The target is a helix-turn-helix domain from Flavonifractor plautii. Its site is a largely hydrophobic surface of helices and connecting loops, bordered by charged side chains.

Target sequence: MADYPKQLRERITKFREQKGVSESRMSRELGQSKCYLQQISSGKTLPSMGAFFRICEYLETLPIEFFWDDGIDSIYMHELLGRVKSMTKEDADYLLMSAKYLSGRGYTSKNQI

The starting design, a 63-residue minibinder with three helices: LDIEEYEELIDAGDDDFDFEPMAEAILDSVGSDDEDERVRVLSIVFTLLFRRWRRRRRRRRRR

All structures and binding effects here come from computation rather than measurement. Each design is made from, and compared with, the best one so far, called the working design. Residues belong to the binder unless marked as the target's.

## Design 1

Problem: Ser43Gly with Phe46Leu: good idea or bad idea for binding?

Solution: Good idea; predicted affinity rises sharply. In helix 3, Ser43 rests on target Ile64 and Phe67, which glycine only grazes. Leu46 keeps the phenylalanine's partners, target Met49, Pro63 and Phe67, and Glu24 gains a hydrogen bond to target Tyr4. Less bulk may let the helix settle better, though neither mutation can take sole credit. Both enter the working design.

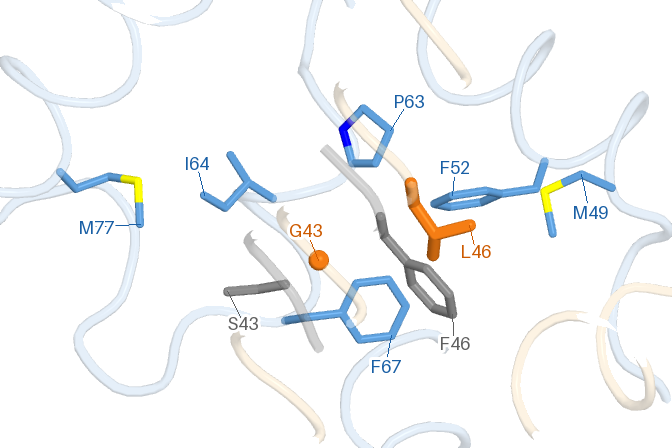
Phe46Leu and Ser43Gly, with old side chains gray and new ones orange, beside target Met49, Pro63, Ile64 and Phe67 in blue. Only one of the repeated predictions is pictured each time, with dashes for its possible hydrogen bonds; only those that persist from model to model count as bonds in the text.

## Design 2

Problem: True or false: Gly43Phe with Arg52Glu changes binding very little.

Solution: False; predicted binding deteriorates badly. Phe43 presses into a target patch including Phe52, Ile64 and Phe67, while Glu52 removes a like-charge pairing with target Lys89. However, the binder shifts, and Asp15 loses its backbone hydrogen bond to target Gly50. The ring probably acts as a wedge. Neither mutation is kept.

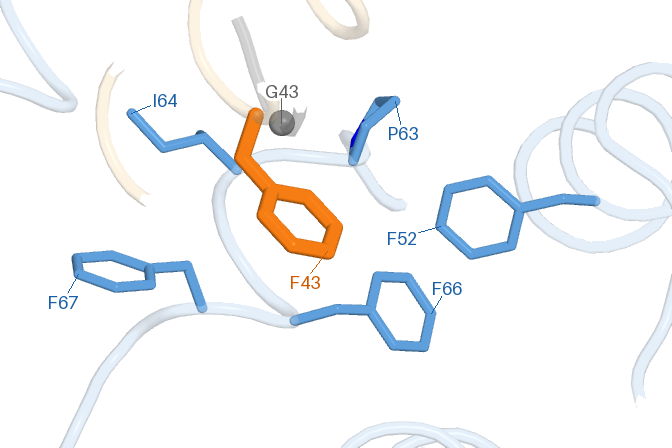
Gly43Phe with target Phe52, Pro63, Ile64, Phe66 and Phe67.

## Design 3

Problem: For binding, is the Phe19Tyr and Leu27Ala variant an upgrade or a downgrade?

Solution: A predicted downgrade, so it is set aside. In helix 2, Tyr19 hydrogen-bonds to the backbone of target Pro47 but loses the phenylalanine's contact with target Phe52. Ala27 gives up the leucine's contact with target Tyr4. The new bond may not repay the lost hydrophobic packing.

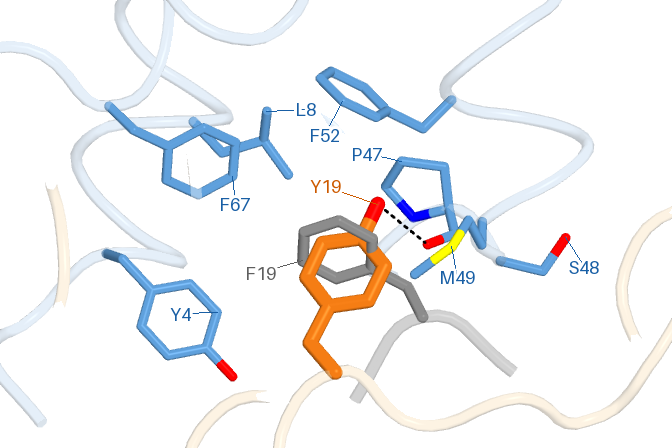
Phe19Tyr among target Tyr4, Leu8, Pro47, Met49 and Phe52.

## Design 4

Problem: Should I expect Asp16Tyr with Arg62Tyr to leave binding intact, or change it?

Solution: Expect a change for the worse. Loop residue Asp16 brushes target Ser48, whereas Tyr16 finds no lasting partner, and the neighbouring Asp15 loses its backbone bond to target Gly50. Position 62 has no stable contact either way, so a disturbed loop seems the likelier cause. Both are dropped.

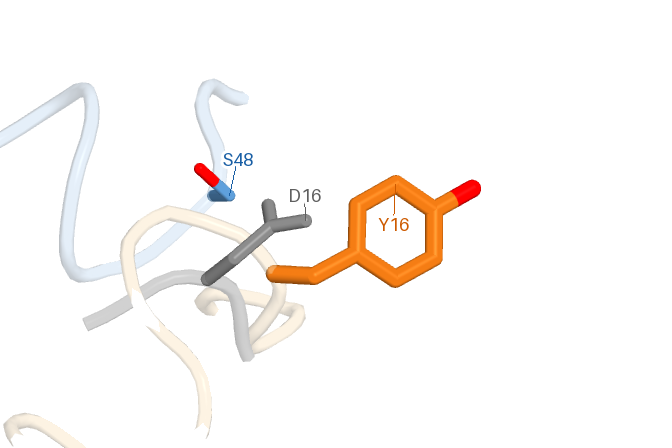
Asp16Tyr beside target Ser48.

## Design 5

Problem: Is Asp18Glu with Arg52Tyr a good idea or a bad one?

Solution: Neither, really; predicted binding holds steady. Loop position 18 loses a faint contact with target Met49. Tyr52 removes the positive charge near target Lys89 but engages nothing in return. Both positions appear peripheral, and the working design stands.

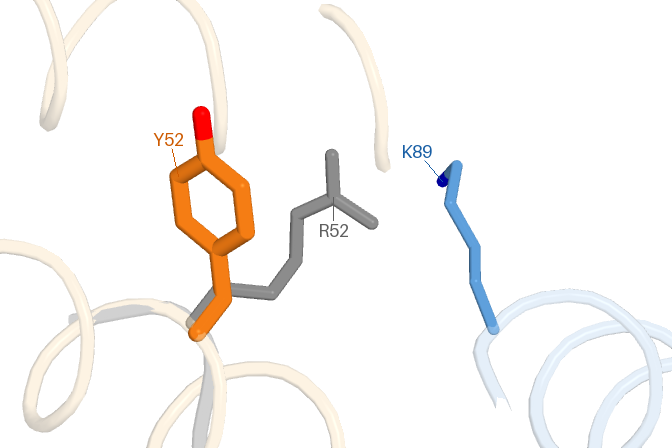
Arg52Tyr with target Lys89.

## Design 6

Problem: True or false: Val41Thr, Ile44Leu and Arg51Phe together change binding very little.

Solution: True, as modelled. Along helix 3, Thr41 gains a hydrogen bond to target Ser103, and Leu44 sits more firmly on target Ile64 and Trp68. Phe51 trades the arginine's hydrogen bonds to the backbone of target Val84 and Met87 for packing that includes target Leu62 and Leu81. Nearby contacts also lapse, so gains and losses may cancel. None is kept.

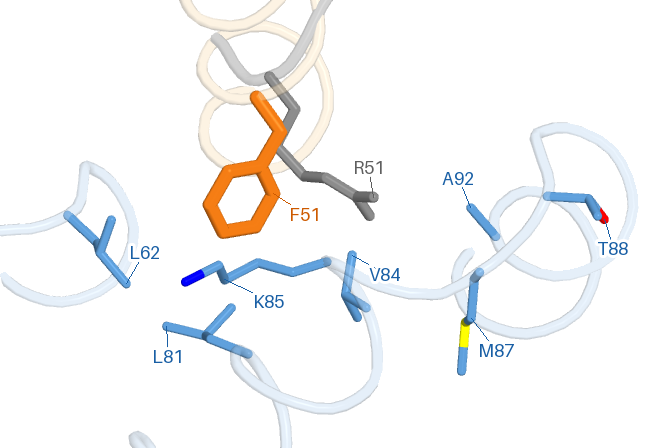
Arg51Phe with target Leu62, Leu81, Val84, Lys85 and Met87.

## Design 7

Problem: Is the Glu35Pro and Leu49Met variant an upgrade or a downgrade?

Solution: Neither; the prediction is a sideways move. Early in helix 3, position 35 exchanges a glancing contact with target Ala2 for packing against target Met1. The binder's new Met49 only skims target Phe53, where leucine sits snugly. These look like minor trades, and the working design is unchanged.

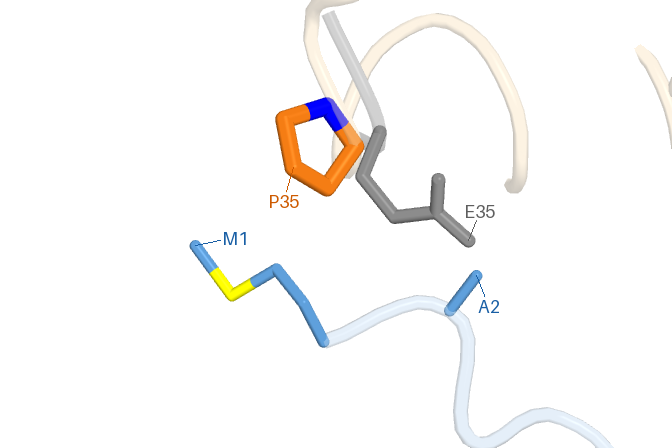
Glu35Pro near target Met1 and Ala2, with the old binder laid onto the new pose.

## Design 8

Problem: Should I expect Phe17Arg with Ser32Thr to leave binding intact, or change it?

Solution: Expect a change for the better. Both lie in loops. Arg17 keeps the backbone hydrogen bond to target Met49 but loses the ring's packing there, while Tyr6 now meets that methionine. Thr32 rests on target Ser103, which serine hardly reaches. Either rearrangement could help, and both mutations join the working design.

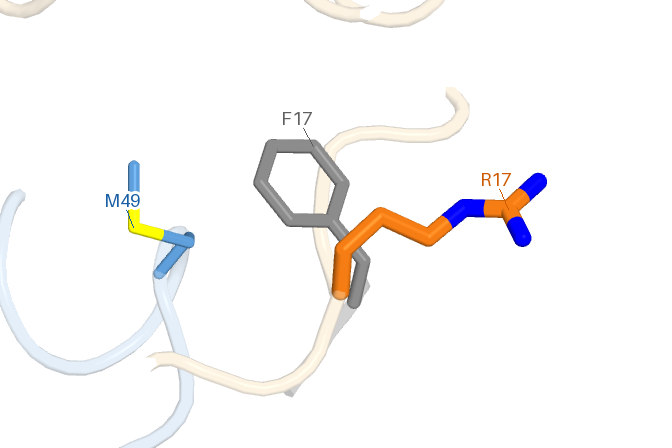
Phe17Arg beside target Met49.

## Design 9

Problem: Asp16Glu with Asp36Arg: good idea or bad idea?

Solution: Bad idea; predicted binding drops. The longer Glu16 swaps a hydrogen bond to target Ser48 for a salt bridge with target Arg54, and Arg36 in helix 3 removes a negative charge near target Asp69. That sounds favorable, but the short aspartate may hold the loop in a better position. Neither is kept.

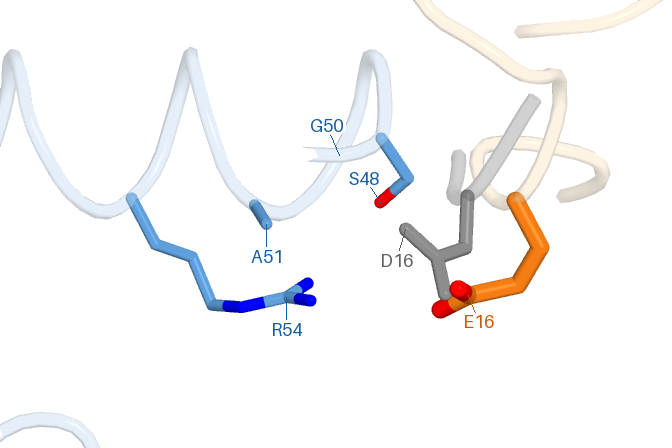
Asp16Glu with target Ser48, Gly50, Ala51 and Arg54.

## Design 10

Problem: True or false: Arg17Val, Asp36Arg and Leu46Phe together change binding very little.

Solution: False; computed binding deteriorates. Val17 adds packing against target Met49, Arg36 forms a salt bridge with target Asp69, and Phe46 keeps the leucine's partners. Yet Tyr6 leaves target Met49, and Arg51 loses packing against target Met87. Renewed bulk at 46 may be responsible, but the contacts do not settle it. All are discarded.

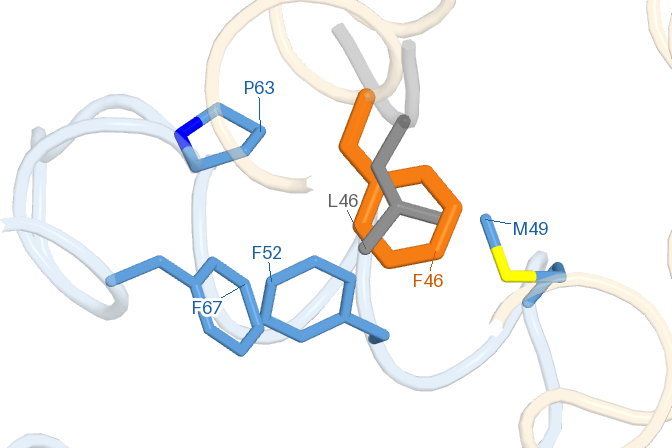
Leu46Phe among target Met49, Phe52, Pro63 and Phe67.

## Design 11

Problem: For binding, is Met22Lys with Leu49Met an upgrade or a downgrade?

Solution: A steep predicted downgrade, and it is dropped. Lys22 in helix 2 still lies against target Met49, while binder position 49 now touches that residue as well as target Phe53. Since Leu49Met is tolerated in design 7, suspicion falls on the lysine, which brings a charge to a hydrophobic contact.

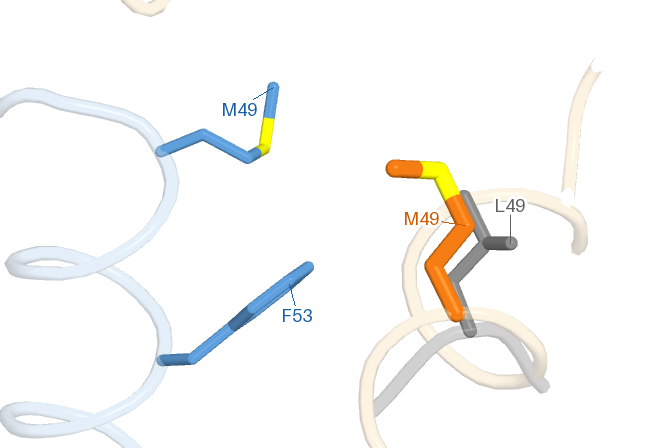
The binder's Leu49Met with target Met49 and Phe53.

## Design 12

Problem: Should I expect Asp16Val with Ala23Val to preserve binding, or change it?

Solution: Expect it to become much worse. Val16 cannot make the aspartate's side-chain hydrogen bond to target Ser48. Val23 still meets target Tyr4, but valine is bulkier than alanine and less suited to a helix. Either could contribute, and neither is kept.

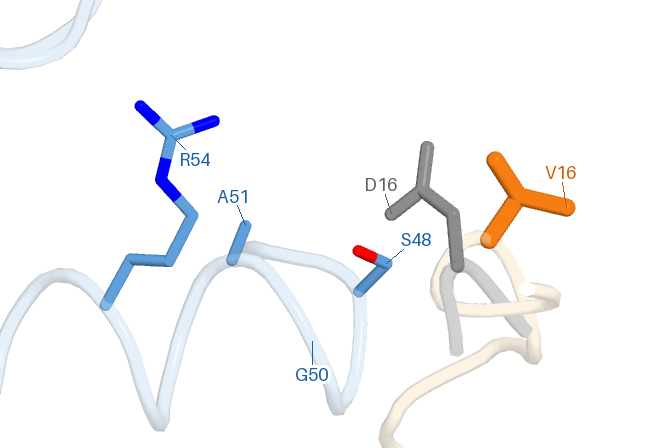
Asp16Val with target Ser48, Gly50, Ala51 and Arg54.

## Design 13

Problem: Tyr6Val, Leu46Trp and Phe50Val: good idea or bad idea?

Solution: Bad idea; predicted binding drops steeply. The variant cannot be placed reliably, so its contacts are unknown. In the working design, which stays, Tyr6 covers target Met49 and Phe53, Leu46 meets target Pro63 and Phe67, and Phe50 nestles among target Phe53, Cys56, Glu57, Leu62 and Pro63. The valines plausibly leave gaps while tryptophan crowds its surroundings.

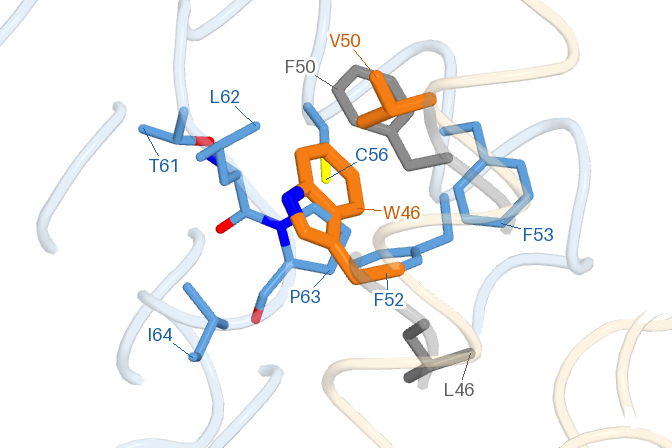
Leu46Trp and Phe50Val near target Phe52, Phe53, Cys56 and Pro63, with the variant laid onto the earlier design's pose.

## Design 14

Problem: True or false: Asp18Leu with Phe19Ile changes binding very little.

Solution: False; modelled binding deteriorates greatly. Position 18 remains at the fringe of the interface. Ile19 retains target Met49 and Phe52 and picks up target Leu46, but misses target Tyr4 and Leu8. It probably lacks the ring's reach across this pocket. Both are dropped.

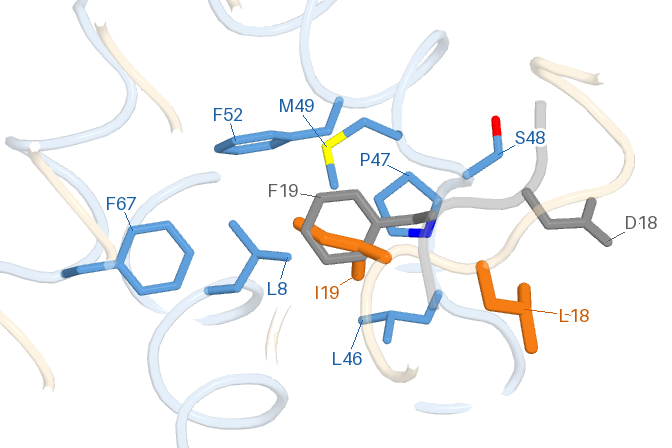
Phe19Ile and Asp18Leu with target Leu8, Leu46, Ser48, Met49 and Phe52.

## Design 15

Problem: Is the Glu20Arg, Arg56Ala and Arg57Glu variant an upgrade or a downgrade?

Solution: A predicted upgrade, and all three enter the working design. Arg20 in helix 2 lies against target Leu46, as the glutamate does, and Glu24 gains packing against target Tyr4. In helix 3, position 56 has no lasting partner either way, while position 57 loses its salt bridge with target Glu57. These contacts do not clearly explain the gain.

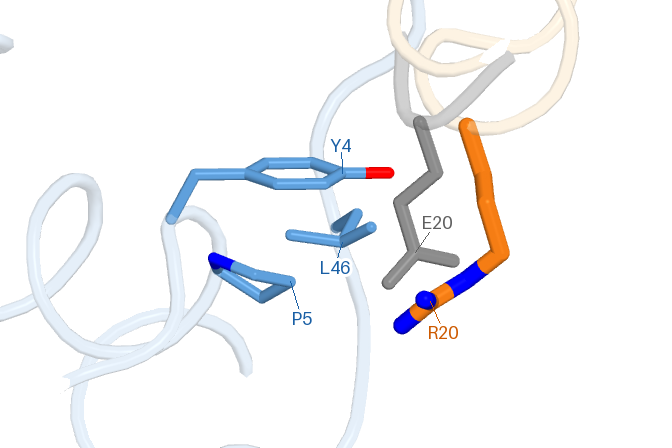
Glu20Arg with target Tyr4, Pro5 and Leu46.

## Design 16

Problem: Should I expect Arg17Ile with Val39Leu to leave binding intact, or change it?

Solution: Expect it to stay intact. Ile17 keeps the backbone bond to target Met49 and adds packing there. Leu39 in helix 3 retains target Phe67 and also reaches target Ala2 and Tyr4. Meanwhile Tyr6 loses its packing and Asp16 its hydrogen bond, perhaps offsetting the gains. The working design stands.

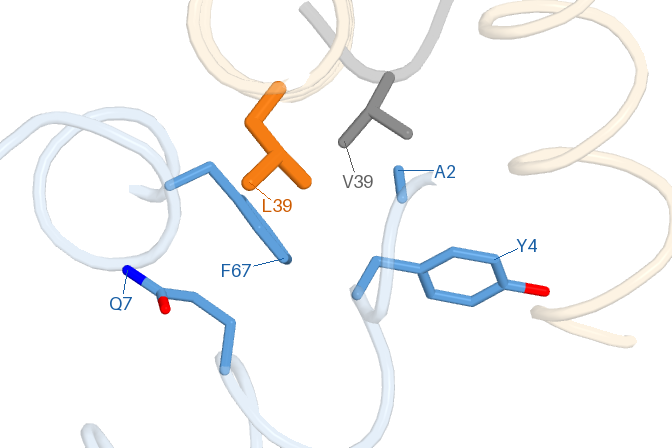
Val39Leu with target Ala2, Tyr4, Gln7 and Phe67.

## Design 17

Problem: Is Glu24Arg with Leu49Asp a good idea or a bad one?

Solution: A bad one; predicted binding falls sharply. Arg24 loses both the glutamate's hydrogen bond and its packing with target Tyr4. Asp49 still touches target Phe53, but shielding a carboxylate from water against a nonpolar ring is probably costly. Neither is kept.

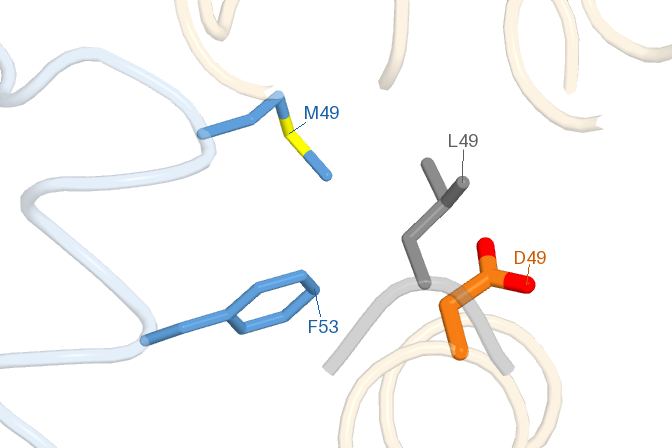
Leu49Asp beside target Met49 and Phe53.

## Design 18

Problem: True or false: Arg40Trp with Phe50Asn changes binding very little.

Solution: False; predicted binding deteriorates severely, and no trustworthy arrangement of the complex emerges. Arg40 in helix 3 leans on target Trp68 and forms a salt bridge with target Asp69, which tryptophan cannot replace. Small, polar asparagine likely suits the mostly hydrophobic pocket around Phe50 poorly. Both are discarded.

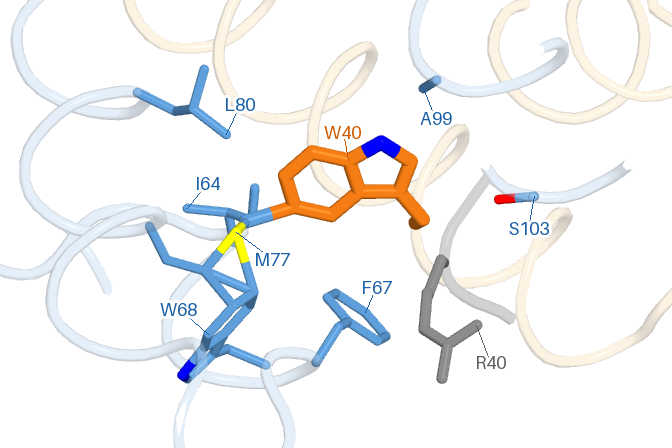
Arg40Trp with target Ile64, Phe67, Trp68 and Leu80.

## Design 19

Problem: For binding, is Tyr6Trp with Leu42Lys an upgrade or a downgrade?

Solution: A large predicted downgrade. Trp6 in helix 1 keeps target Met49 but loses target Phe53, and Lys42 in helix 3 keeps target Phe67 but loses target Tyr4. The binder moves, and Phe19 parts from target Tyr4 and Leu8. A buried charge, a larger ring or both may disrupt the fit. Neither is kept.

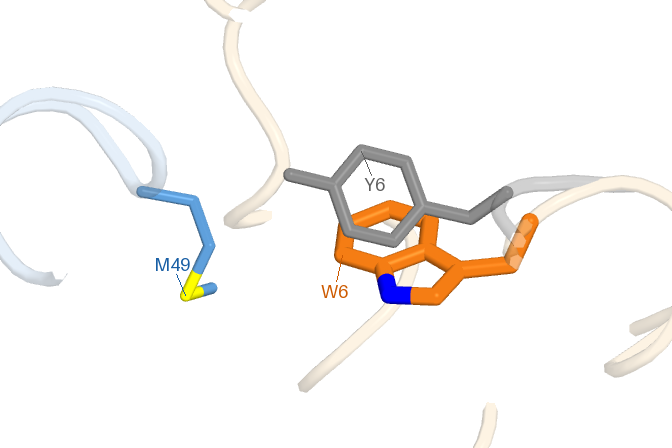
Tyr6Trp beside target Met49, with the old binder laid onto the new pose.

## What the target wants

The best overall is design 15, predicted to bind far better than the start. It carries Phe17Arg, Glu20Arg, Ser32Thr, Ser43Gly, Phe46Leu, Arg56Ala and Arg57Glu.

Its sequence: LDIEEYEELIDAGDDDRDFRPMAEAILDSVGTDDEDERVRVLGIVLTLLFRRWRRAERRRRRR

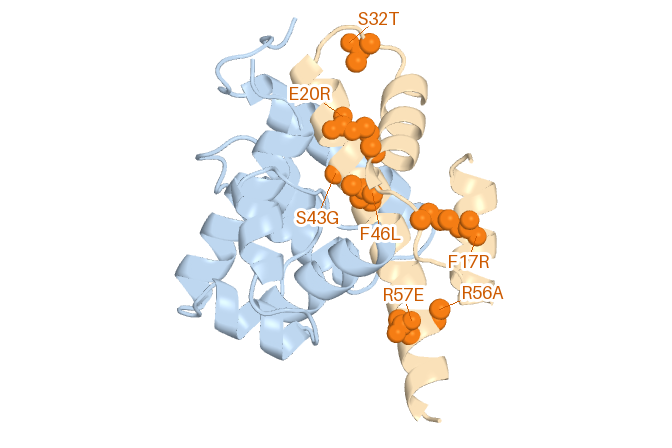
The whole final complex, with the target pale blue, the binder pale orange and side chains that differ from the start as orange spheres.

Because the mutations come in groups, preferences at single positions are inferences. The predictions favor a hydrophobic core with closely matched sizes: Phe19 spanning target Tyr4, Leu8, Met49 and Phe52, and Phe50 among target Phe53, Leu62 and Pro63. Tyr6, Met22, Leu27, Leu42 and Leu49 extend that surface. Where space seems tight, they favor Ala23 and the pairing of Gly43 with Leu46.

Around the core, the favored designs keep specific polar links: Asp16 to target Ser48, Glu24 to target Tyr4, and Arg40 to target Asp69. Position 17 bonds to target Met49 through its backbone and accepts varied side chains.

The predictions argue against large rings at 43 or 46, smaller side chains at 19 or 50, charges at 22, 42 or 49, and replacing Asp16. They reward preserving this fit more consistently than adding salt bridges at its edge.